Side-chain changes in a minibinder against a DNA topology modulation protein

The target, a DNA topology modulation protein from Bacillota, or possibly one domain of it: MKKIIVIGPSGSGKSTLARKIAPILNLPLYHLDQLFWQAGWKSISQEAFTEKLQEIVKKEEWIIDGNFNHSLEIRIEKADAIIFLDVPRRLYFPRIFKRYFQNYGRVRVDMSPGCVEQLDTEFLKFVWTFSKKVRPSLIEKLKGLKPEQTLIVLRSKKEVNFFIENLPSSKSDKT

The starting minibinder: SALEELVDLTKEVVFIAGTPKSPEAYKIVAKMRKAAKDEDYEEFKKLFKEIMKIIDIMIKEVRKEHGWDFD

Computed backbone of the complex, before any changes:
Amino acid sequence: MKKIIVIGPSGSGKSTLARKIAPILNLPLYHLDQLFWQAGWKSISQEAFTEKLQEIVKKEEWIIDGNFNHSLEIRIEKADAIIFLDVPRRLYFPRIFKRYFQNYGRVRVDMSPGCVEQLDTEFLKFVWTFSKKVRPSLIEKLKGLKPEQTLIVLRSKKEVNFFIENLPSSKSDKT
Amino acid sequence: SALEELVDLTKEVVFIAGTPKSPEAYKIVAKMRKAAKDEDYEEFKKLFKEIMKIIDIMIKEVRKEHGWDFD
């Protein structure tokens, strides 16, 4: 495995997993969120994002962490392995809901009439709809993988830990 | 987005968590919906603080059940 996709819902721990396996496998790690988002709440264009992604997937070795479903086919076409953190919504959504109101919404929101009308629930709806709109489409794409591609579905911390423990050690791998 | 959208999302959080705290949480969600319809912002604010405490407990219970830890 030299070209790895890590995907899963927001809050599933996919970035943490990617950061753990990259040094074990001695592979360069790319976080799509860091490519897309710039300083000051700005993003690059979809065209610029696609160009950057296409340059990365041409390389011989990579781990790419992130969903960005509009560009997923670009990654799948080149990937040796797809790691899907299929974490139930029960584990990730309540935490994201809480964190939204602790770190952004609650600190900046007084439940007065004027402040309540300014609540932006669009982010929460986007995260919520992952399981309804994104996951079914993702599952269909994953059914179409080629025989030479490896699909790894991880649904629990026990499965994640077992997967990490059975990876080839970089200490034992001479290249 | 209106208070009623927030109530809908809160109800879904309580539903998917599904712990022994769920009945208590549903009672608060029902009161939140009434407060939202009545535009009773002071009551809604009080109830939201209550539900967030319960949701925090529910999150901890779910993680304990699965042995799952996110950063």

The site is mostly helical. It includes the target's stretch from Arg89 to Tyr104, residues from Gln118 to Trp128, and residues near Ser12 and Lys157. All structures here are computed, and each gain or loss in binding is a model's judgment of the interface, never a measurement. Each variant is made from the incumbent, the best design so far, and compared with it.

1. With S1W/I16Y/R63E/D71Q applied, binding to the target is predicted to be reduced. Neither the starting design nor this variant can be placed reliably on the target, so contacts cannot explain the loss. The starting design remains the incumbent.

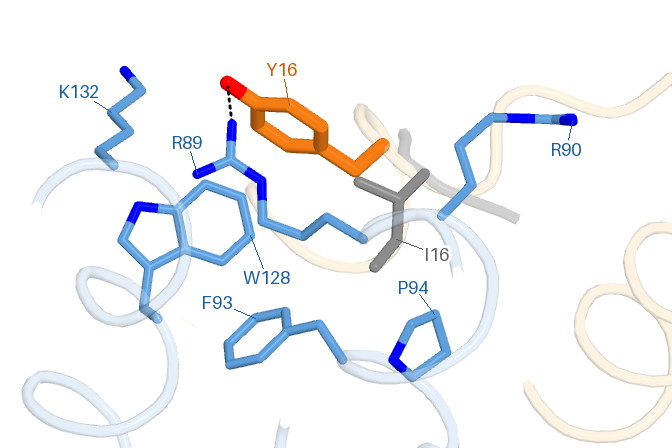
The I16Y change near target Arg90, Phe93 and Trp128, with the old side chain gray, the new one orange and target residues blue. Each close-up shows one of several predicted models, with close polar atoms joined by dashes; the text counts only contacts that most of the models share.

2. The L6F/L9I/A17K/Y41F variant is modelled as about as tight a binder as the incumbent. It does take a defined position: in the binder's first helix, Phe6 lies against target Phe97, Phe101 and Leu119, and Ile9 against Phe97, Thr121 and Leu124. Binder Lys17 grazes target Arg90, while Phe41 meets Pro113 and Glu117. These contacts bring no clear advantage, and the changes are dropped.

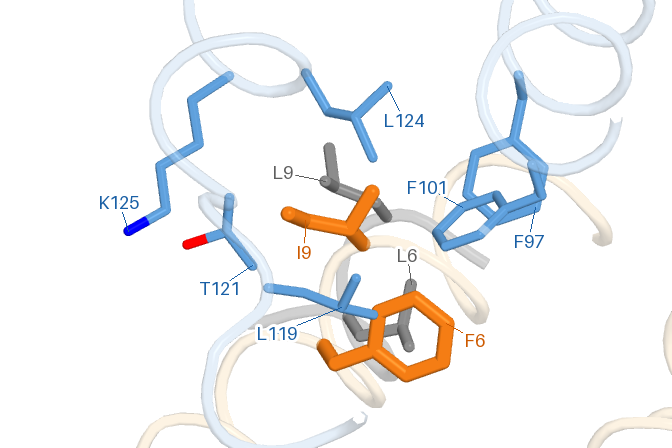
L9I and L6F beside target Phe97, Phe101, Thr121 and Leu124.

3. The H66Y variant is expected to gain affinity for the target. The complex now has a well-defined arrangement, with Tyr66, at the start of the binder's tail loop, resting on target Pro88 and Leu91. Tyrosine's larger, less polar ring probably suits these nonpolar side chains better than histidine does. H66Y is carried forward.

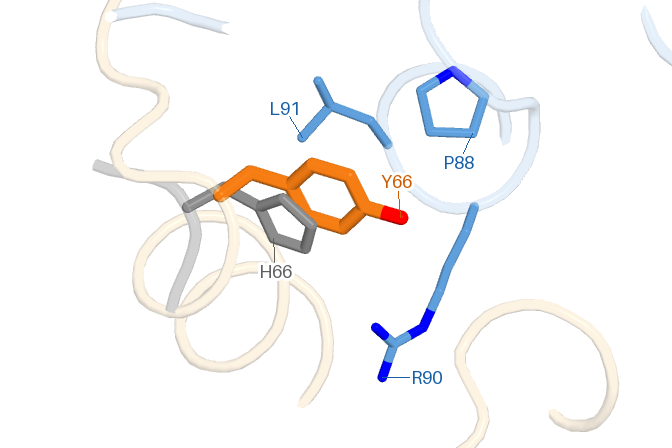
H66Y with target Pro88, Arg90 and Leu91.

4. Against the target, F48K makes for a worse binder in the prediction. Phe48, in the binder's third helix, lies against target Phe101 and Met111. Lysine stays on Phe101 and hydrogen bonds to its backbone, but gives up Met111. Elsewhere, binder Met52 leaves target Phe97, while Leu9 and Thr10 reach it. In this arrangement the new bond apparently does not repay the lost aromatic packing, and Phe48 stays.

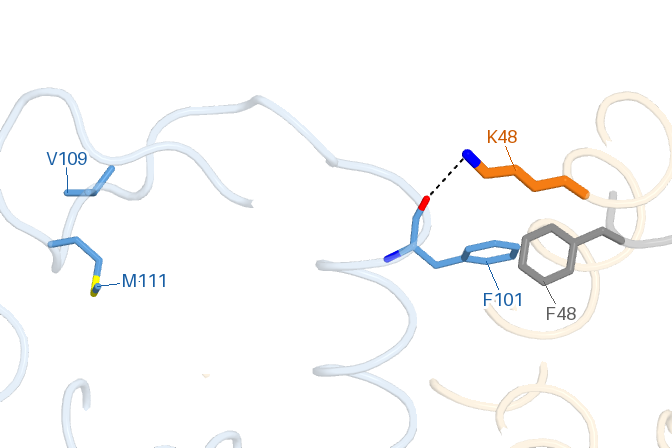
F48K with target Phe101, Val109 and Met111.

5. The I55H mutant should, by the model, bind far less avidly than the incumbent. Ile55, in the third helix, sits against target Phe97, and with histidine there the binder has no dependable placement. A polar ring is probably a poor substitute for an aliphatic side chain on this hydrophobic surface. Isoleucine is retained.

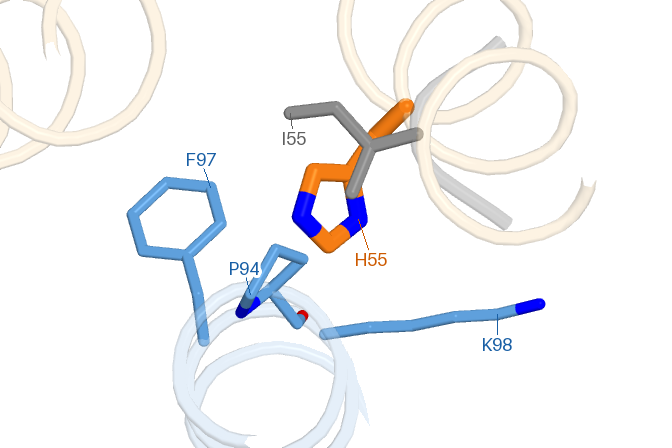
I55H with target Pro94, Phe97 and Lys98.

6. With Y41W/F44M/I55L/F70Y applied, predicted binding is reduced. In the third helix, Trp41 extends beyond target Pro113 to Met111, Ser112 and Val116, but Met44 only brushes the Met111 that phenylalanine covered. Leu55 keeps the contact with target Phe97. In the tail, Tyr70 holds most of phenylalanine's partners but loses target Leu17. The broader contact at position 41 is not enough, and the set is discarded with no single change identifiable as the cause.

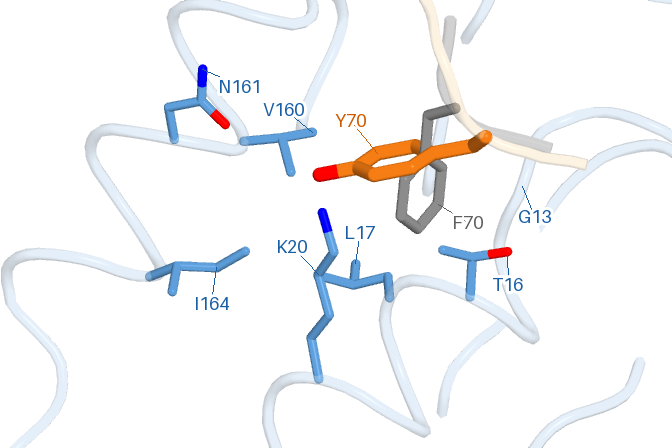
F70Y with target Gly13, Thr16, Leu17, Lys20 and Val160.

7. The L9V/G67V/D69E/D71N variant is modelled as a much looser binder than the incumbent. In the incumbent, Leu9 touches target Thr121 and Leu124, while the tail's Asp69 and Asp71 form salt bridges with target Lys157 and Arg95. The variant has no reliable position. Shortening residue 9, removing the charge at 71 or stiffening the tail at 67 could each contribute, and none is kept.

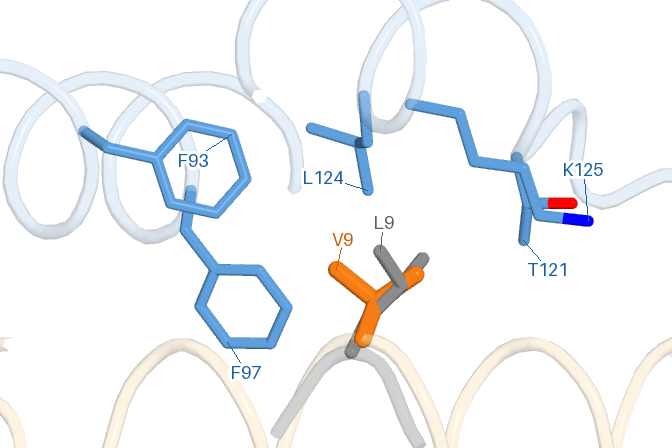
L9V with target Phe97, Thr121, Leu124 and Lys125.

8. The L6F/G18D/R63K/G67A variant is expected to lose affinity. Phe6 meets the same target rings as leucine, Phe97 and Phe101, and Asp18 preserves the backbone hydrogen bond to target Arg90. Lys63 gives up arginine's packing on target Arg95 yet still sets a positive charge beside it. Binder Ala2 and Phe70 also lose target Val116 and Leu17, respectively. Losing packing without relieving the repulsion may explain the result, and the incumbent stands.

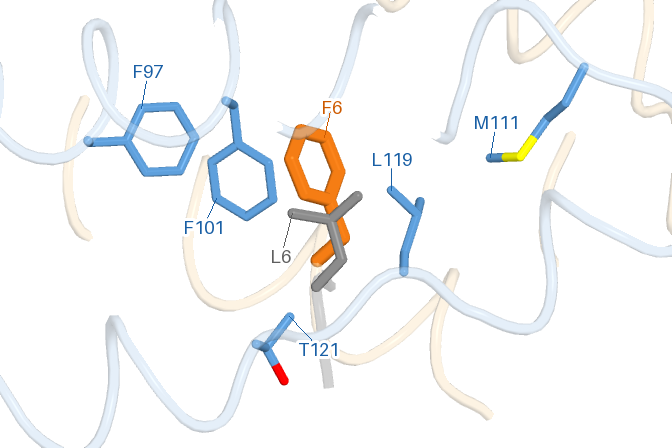
L6F with target Phe97, Phe101, Met111 and Leu119.

9. Against the target, W68N makes for a worse predicted binder. The tail's Trp68 spreads across target Val87, Leu91, Ser156, Lys157 and Val160, whereas the asparagine variant cannot be positioned with confidence. A small amide cannot cover the same area as an indole, which suggests that tryptophan anchors the tail. Trp68 stays.

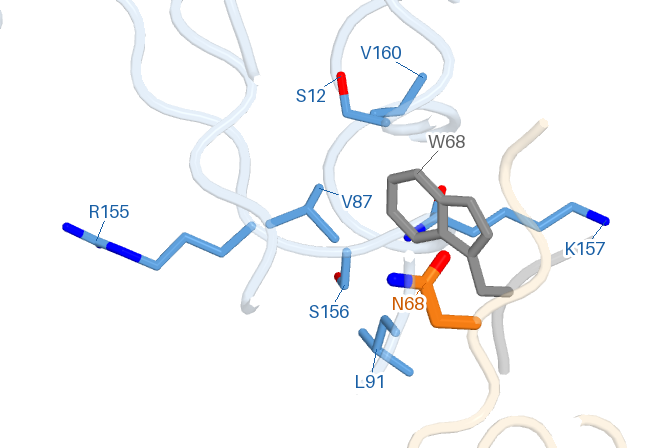
W68N with target Val87, Leu91, Ser156, Lys157 and Val160.

10. The L6M/F44W/R63M/G67D mutant should, by the model, bind more avidly than the incumbent. Flexible Met6 keeps target Phe97 and Phe101 and also reaches Leu119 and Leu124. Met63 still lies along target Arg95, now without a repelling charge. Trp44 trades target Met111 for glancing contact with Val109 and Leu119, and Asp67, like glycine, only skims Lys157. Wider hydrophobic coverage and relief of repulsion are plausible reasons, though neither is isolated. All four changes enter the incumbent.

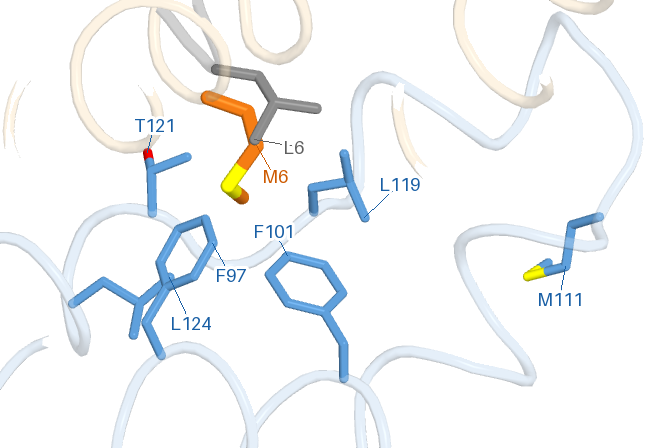
L6M with target Phe97, Phe101, Leu119 and Leu124.

11. With T10W/I59T/W68Y/D69E applied, predicted binding is greatly reduced. No trustworthy arrangement remains. Thr59 brings a hydroxyl where isoleucine met target Pro94, Arg95 and Lys98, and Trp10 adds bulk where threonine just reached target Phe97. In the tail, Tyr68 shrinks the likely anchor, and Glu69 lengthens the acid that paired with target Lys157. Any of these could be costly, and all are dropped.

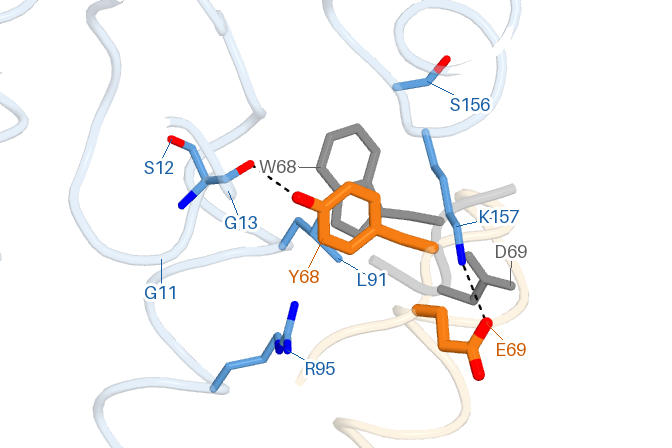
W68Y and D69E with target Ser12, Leu91, Arg95 and Lys157.

12. The E12A/F48K/I59V/D71L variant is modelled as a much tighter binder than the incumbent. The binder shifts on the target. Lys48 now hydrogen bonds to the backbone of target Phe101, Gln102 and Tyr104, an apparent cap on that helix end, which suits a positive charge. Binder Ala2 and Met6 also reach target Tyr104. Ala12 remains on target Trp128, and Val59 keeps isoleucine's partners. Leu71 gives up backbone hydrogen bonds to target Arg95 and Arg99 and just brushes Lys20. F48K alone was unfavorable in variant 4, so its value seems to depend on the surrounding sequence and the shifted position. The whole set is carried forward.

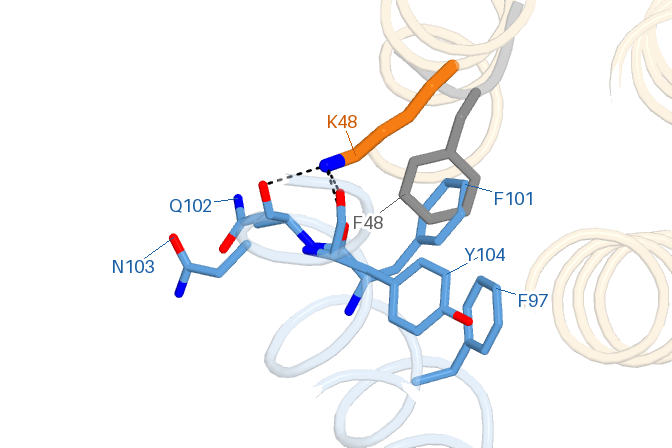
F48K with target Phe101, Gln102, Asn103 and Tyr104.

13. The V13I/K45T/Y66K/L71Y variant is expected to lose affinity. In the incumbent, Tyr66 now hydrogen bonds to the backbone of target Ser12 and nestles among Ser12, Val87, Leu91, Ser156 and Lys157. Lysine retains only Leu91. Binder Ile13 keeps valine's partners, target Phe93, Pro94 and Phe97, while positions 45 and 71 hardly engage before or after. The lost tyrosine is the likeliest cause, and the incumbent is unchanged.

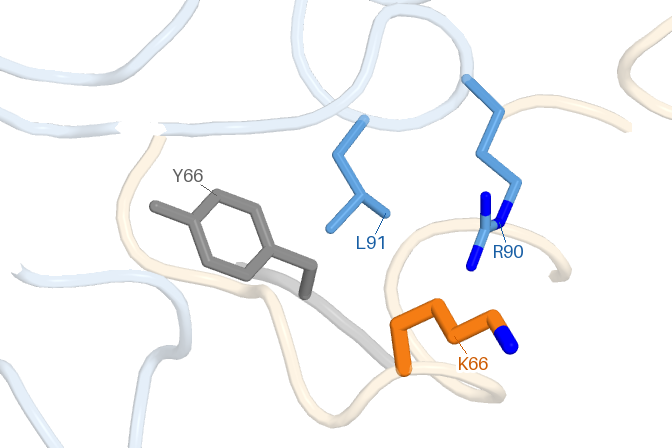
Y66K with target Arg90 and Leu91, the old binder laid onto the new pose.

14. Against the target, L9M/K45D/Y66K/W68N makes for a far worse binder in the prediction. The incumbent's Trp68 hydrogen bonds to the backbone of target Ser12 and covers Gly13, Thr16, Leu17 and Val160. Asn68 touches only target Leu91, and Lys66 finds no lasting partner. Met9 adds target Thr121 to leucine's contacts, and Asp45 stays unengaged. Removing both rings probably releases the tail, and the set is rejected.

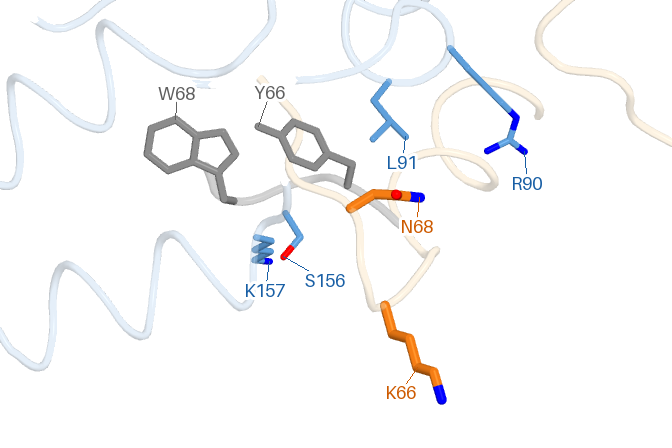
W68N and Y66K with target Arg90, Leu91, Ser156 and Lys157, the old binder laid onto the new pose.

15. The A2R/E5I/V59D/V62I mutant should, by the model, bind far less avidly than the incumbent. Its placement is uncertain. Ile5 cannot form glutamate's salt bridge with target Lys125, and Asp59 puts a charge where valine lay on target Pro94 and alongside Arg95 and Lys98. Arg2 and Ile62 add bulk at the contacts with target Tyr104 and Leu91. Position 59 may need a nonpolar side chain despite its basic neighbors, as variant 11 also hints. Nothing is kept.

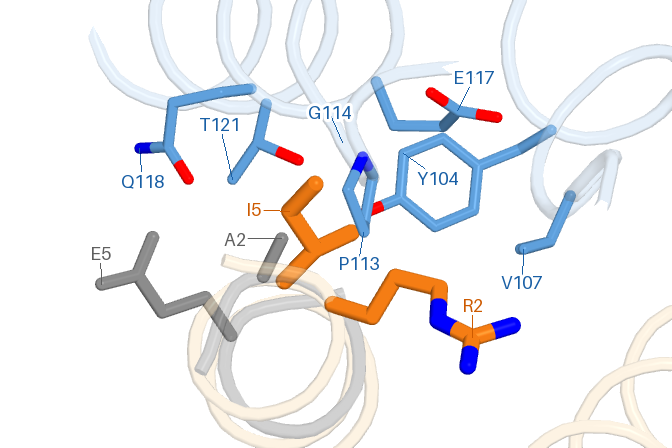
E5I and A2R with target Tyr104, Glu117, Gln118 and Thr121, the variant laid onto the earlier design's pose.

16. With E5G/I16F/K45R/Y66I applied, predicted binding is greatly reduced. Ile66 keeps only target Leu91 and loses the hydrogen bond to Ser12. Gly5 forfeits the salt bridge with target Lys125 and may loosen the first helix. Binder Phe16 gains target Arg89 but leaves Phe93 and Pro94. New hydrogen bonds from Arg45 to the backbone of target Gly105 and Arg108 apparently cannot offset these losses, so the incumbent stays.

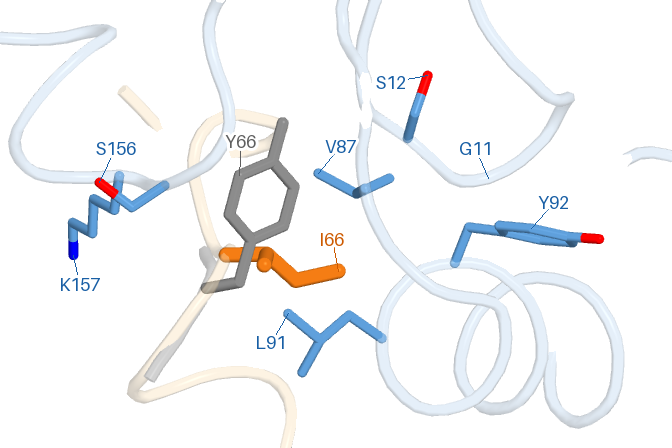
Y66I with target Ser12, Val87, Leu91, Ser156 and Lys157.

17. The A2K/E5A/K48E/L71K variant is modelled as a much looser binder than the incumbent. Glu48 still touches target Phe101 but loses lysine's hydrogen bonds, as expected of a carboxylate, which cannot donate them to backbone carbonyls. Ala5 loses the salt bridge to target Lys125, and Lys71 makes no persistent contact. Binder residues 2, 6 and 44 all let go of target Tyr104. This end of the interface seems to loosen as a whole, and the changes are dropped.

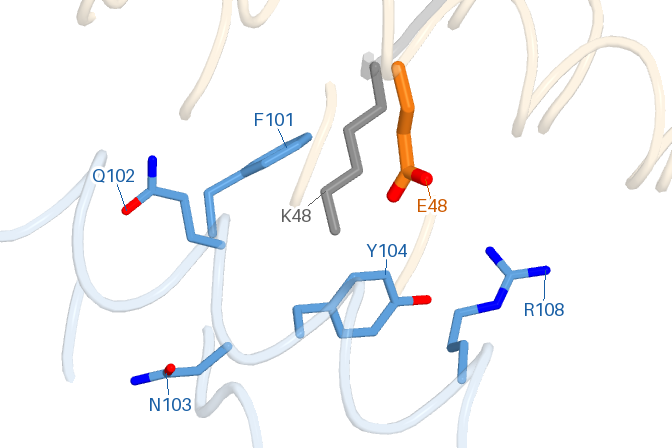
K48E with target Phe101, Gln102, Tyr104 and Arg108.

The best design overall is variant 12, which carries L6M/E12A/F44W/F48K/I59V/R63M/H66Y/G67D/D71L. It has a confidently modelled interface and is predicted to bind far better than the start.

Its sequence: SALEEMVDLTKAVVFIAGTPKSPEAYKIVAKMRKAAKDEDYEEWKKLKKEIMKIIDIMVKEVMKEYDWDFL

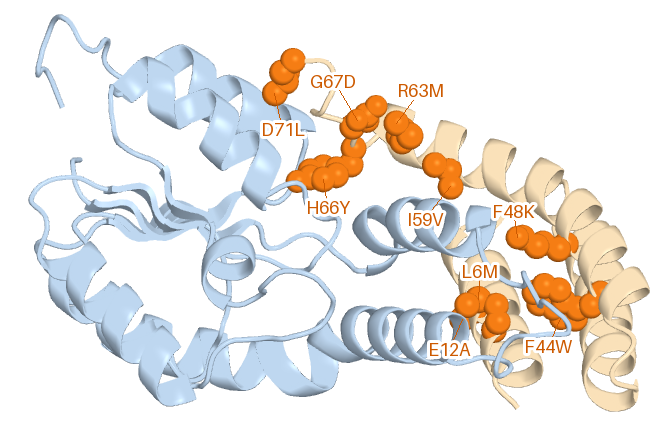
The final complex, with the target pale blue, the binder pale orange and side chains that differ from the start as orange spheres.

The predictions favor a binder whose first and third helices cover the target's Phe93, Pro94, Phe97 and Phe101 with nonpolar side chains. Binder Met6, Leu9, Val13, Ile16, Ile51, Met52, Ile55 and Val59 supply most of this surface. Histidine at 55 is strongly disfavored on its own, while the evidence against threonine or aspartate at 59 comes from combined changes.

In the tail, the predictions favor Tyr66 and Trp68, large rings that both pack and hydrogen bond to the backbone of target Ser12. Each has support from a single change, and every variant that replaces either one fares worse.

Around the edges, the favored design matches polar groups to their partners. Binder Lys48 donates hydrogen bonds to the target backbone from Phe101 to Tyr104, although lysine there is unfavorable in an earlier arrangement. Binder Glu5, Asp56 and Glu65 pair with target Lys125, Lys98 and Arg90, respectively, and neutral Met63 lies beside target Arg95. On the weaker evidence of combined changes, avoid an acid at 48, loss of the acid at 5, and a positive charge at 63.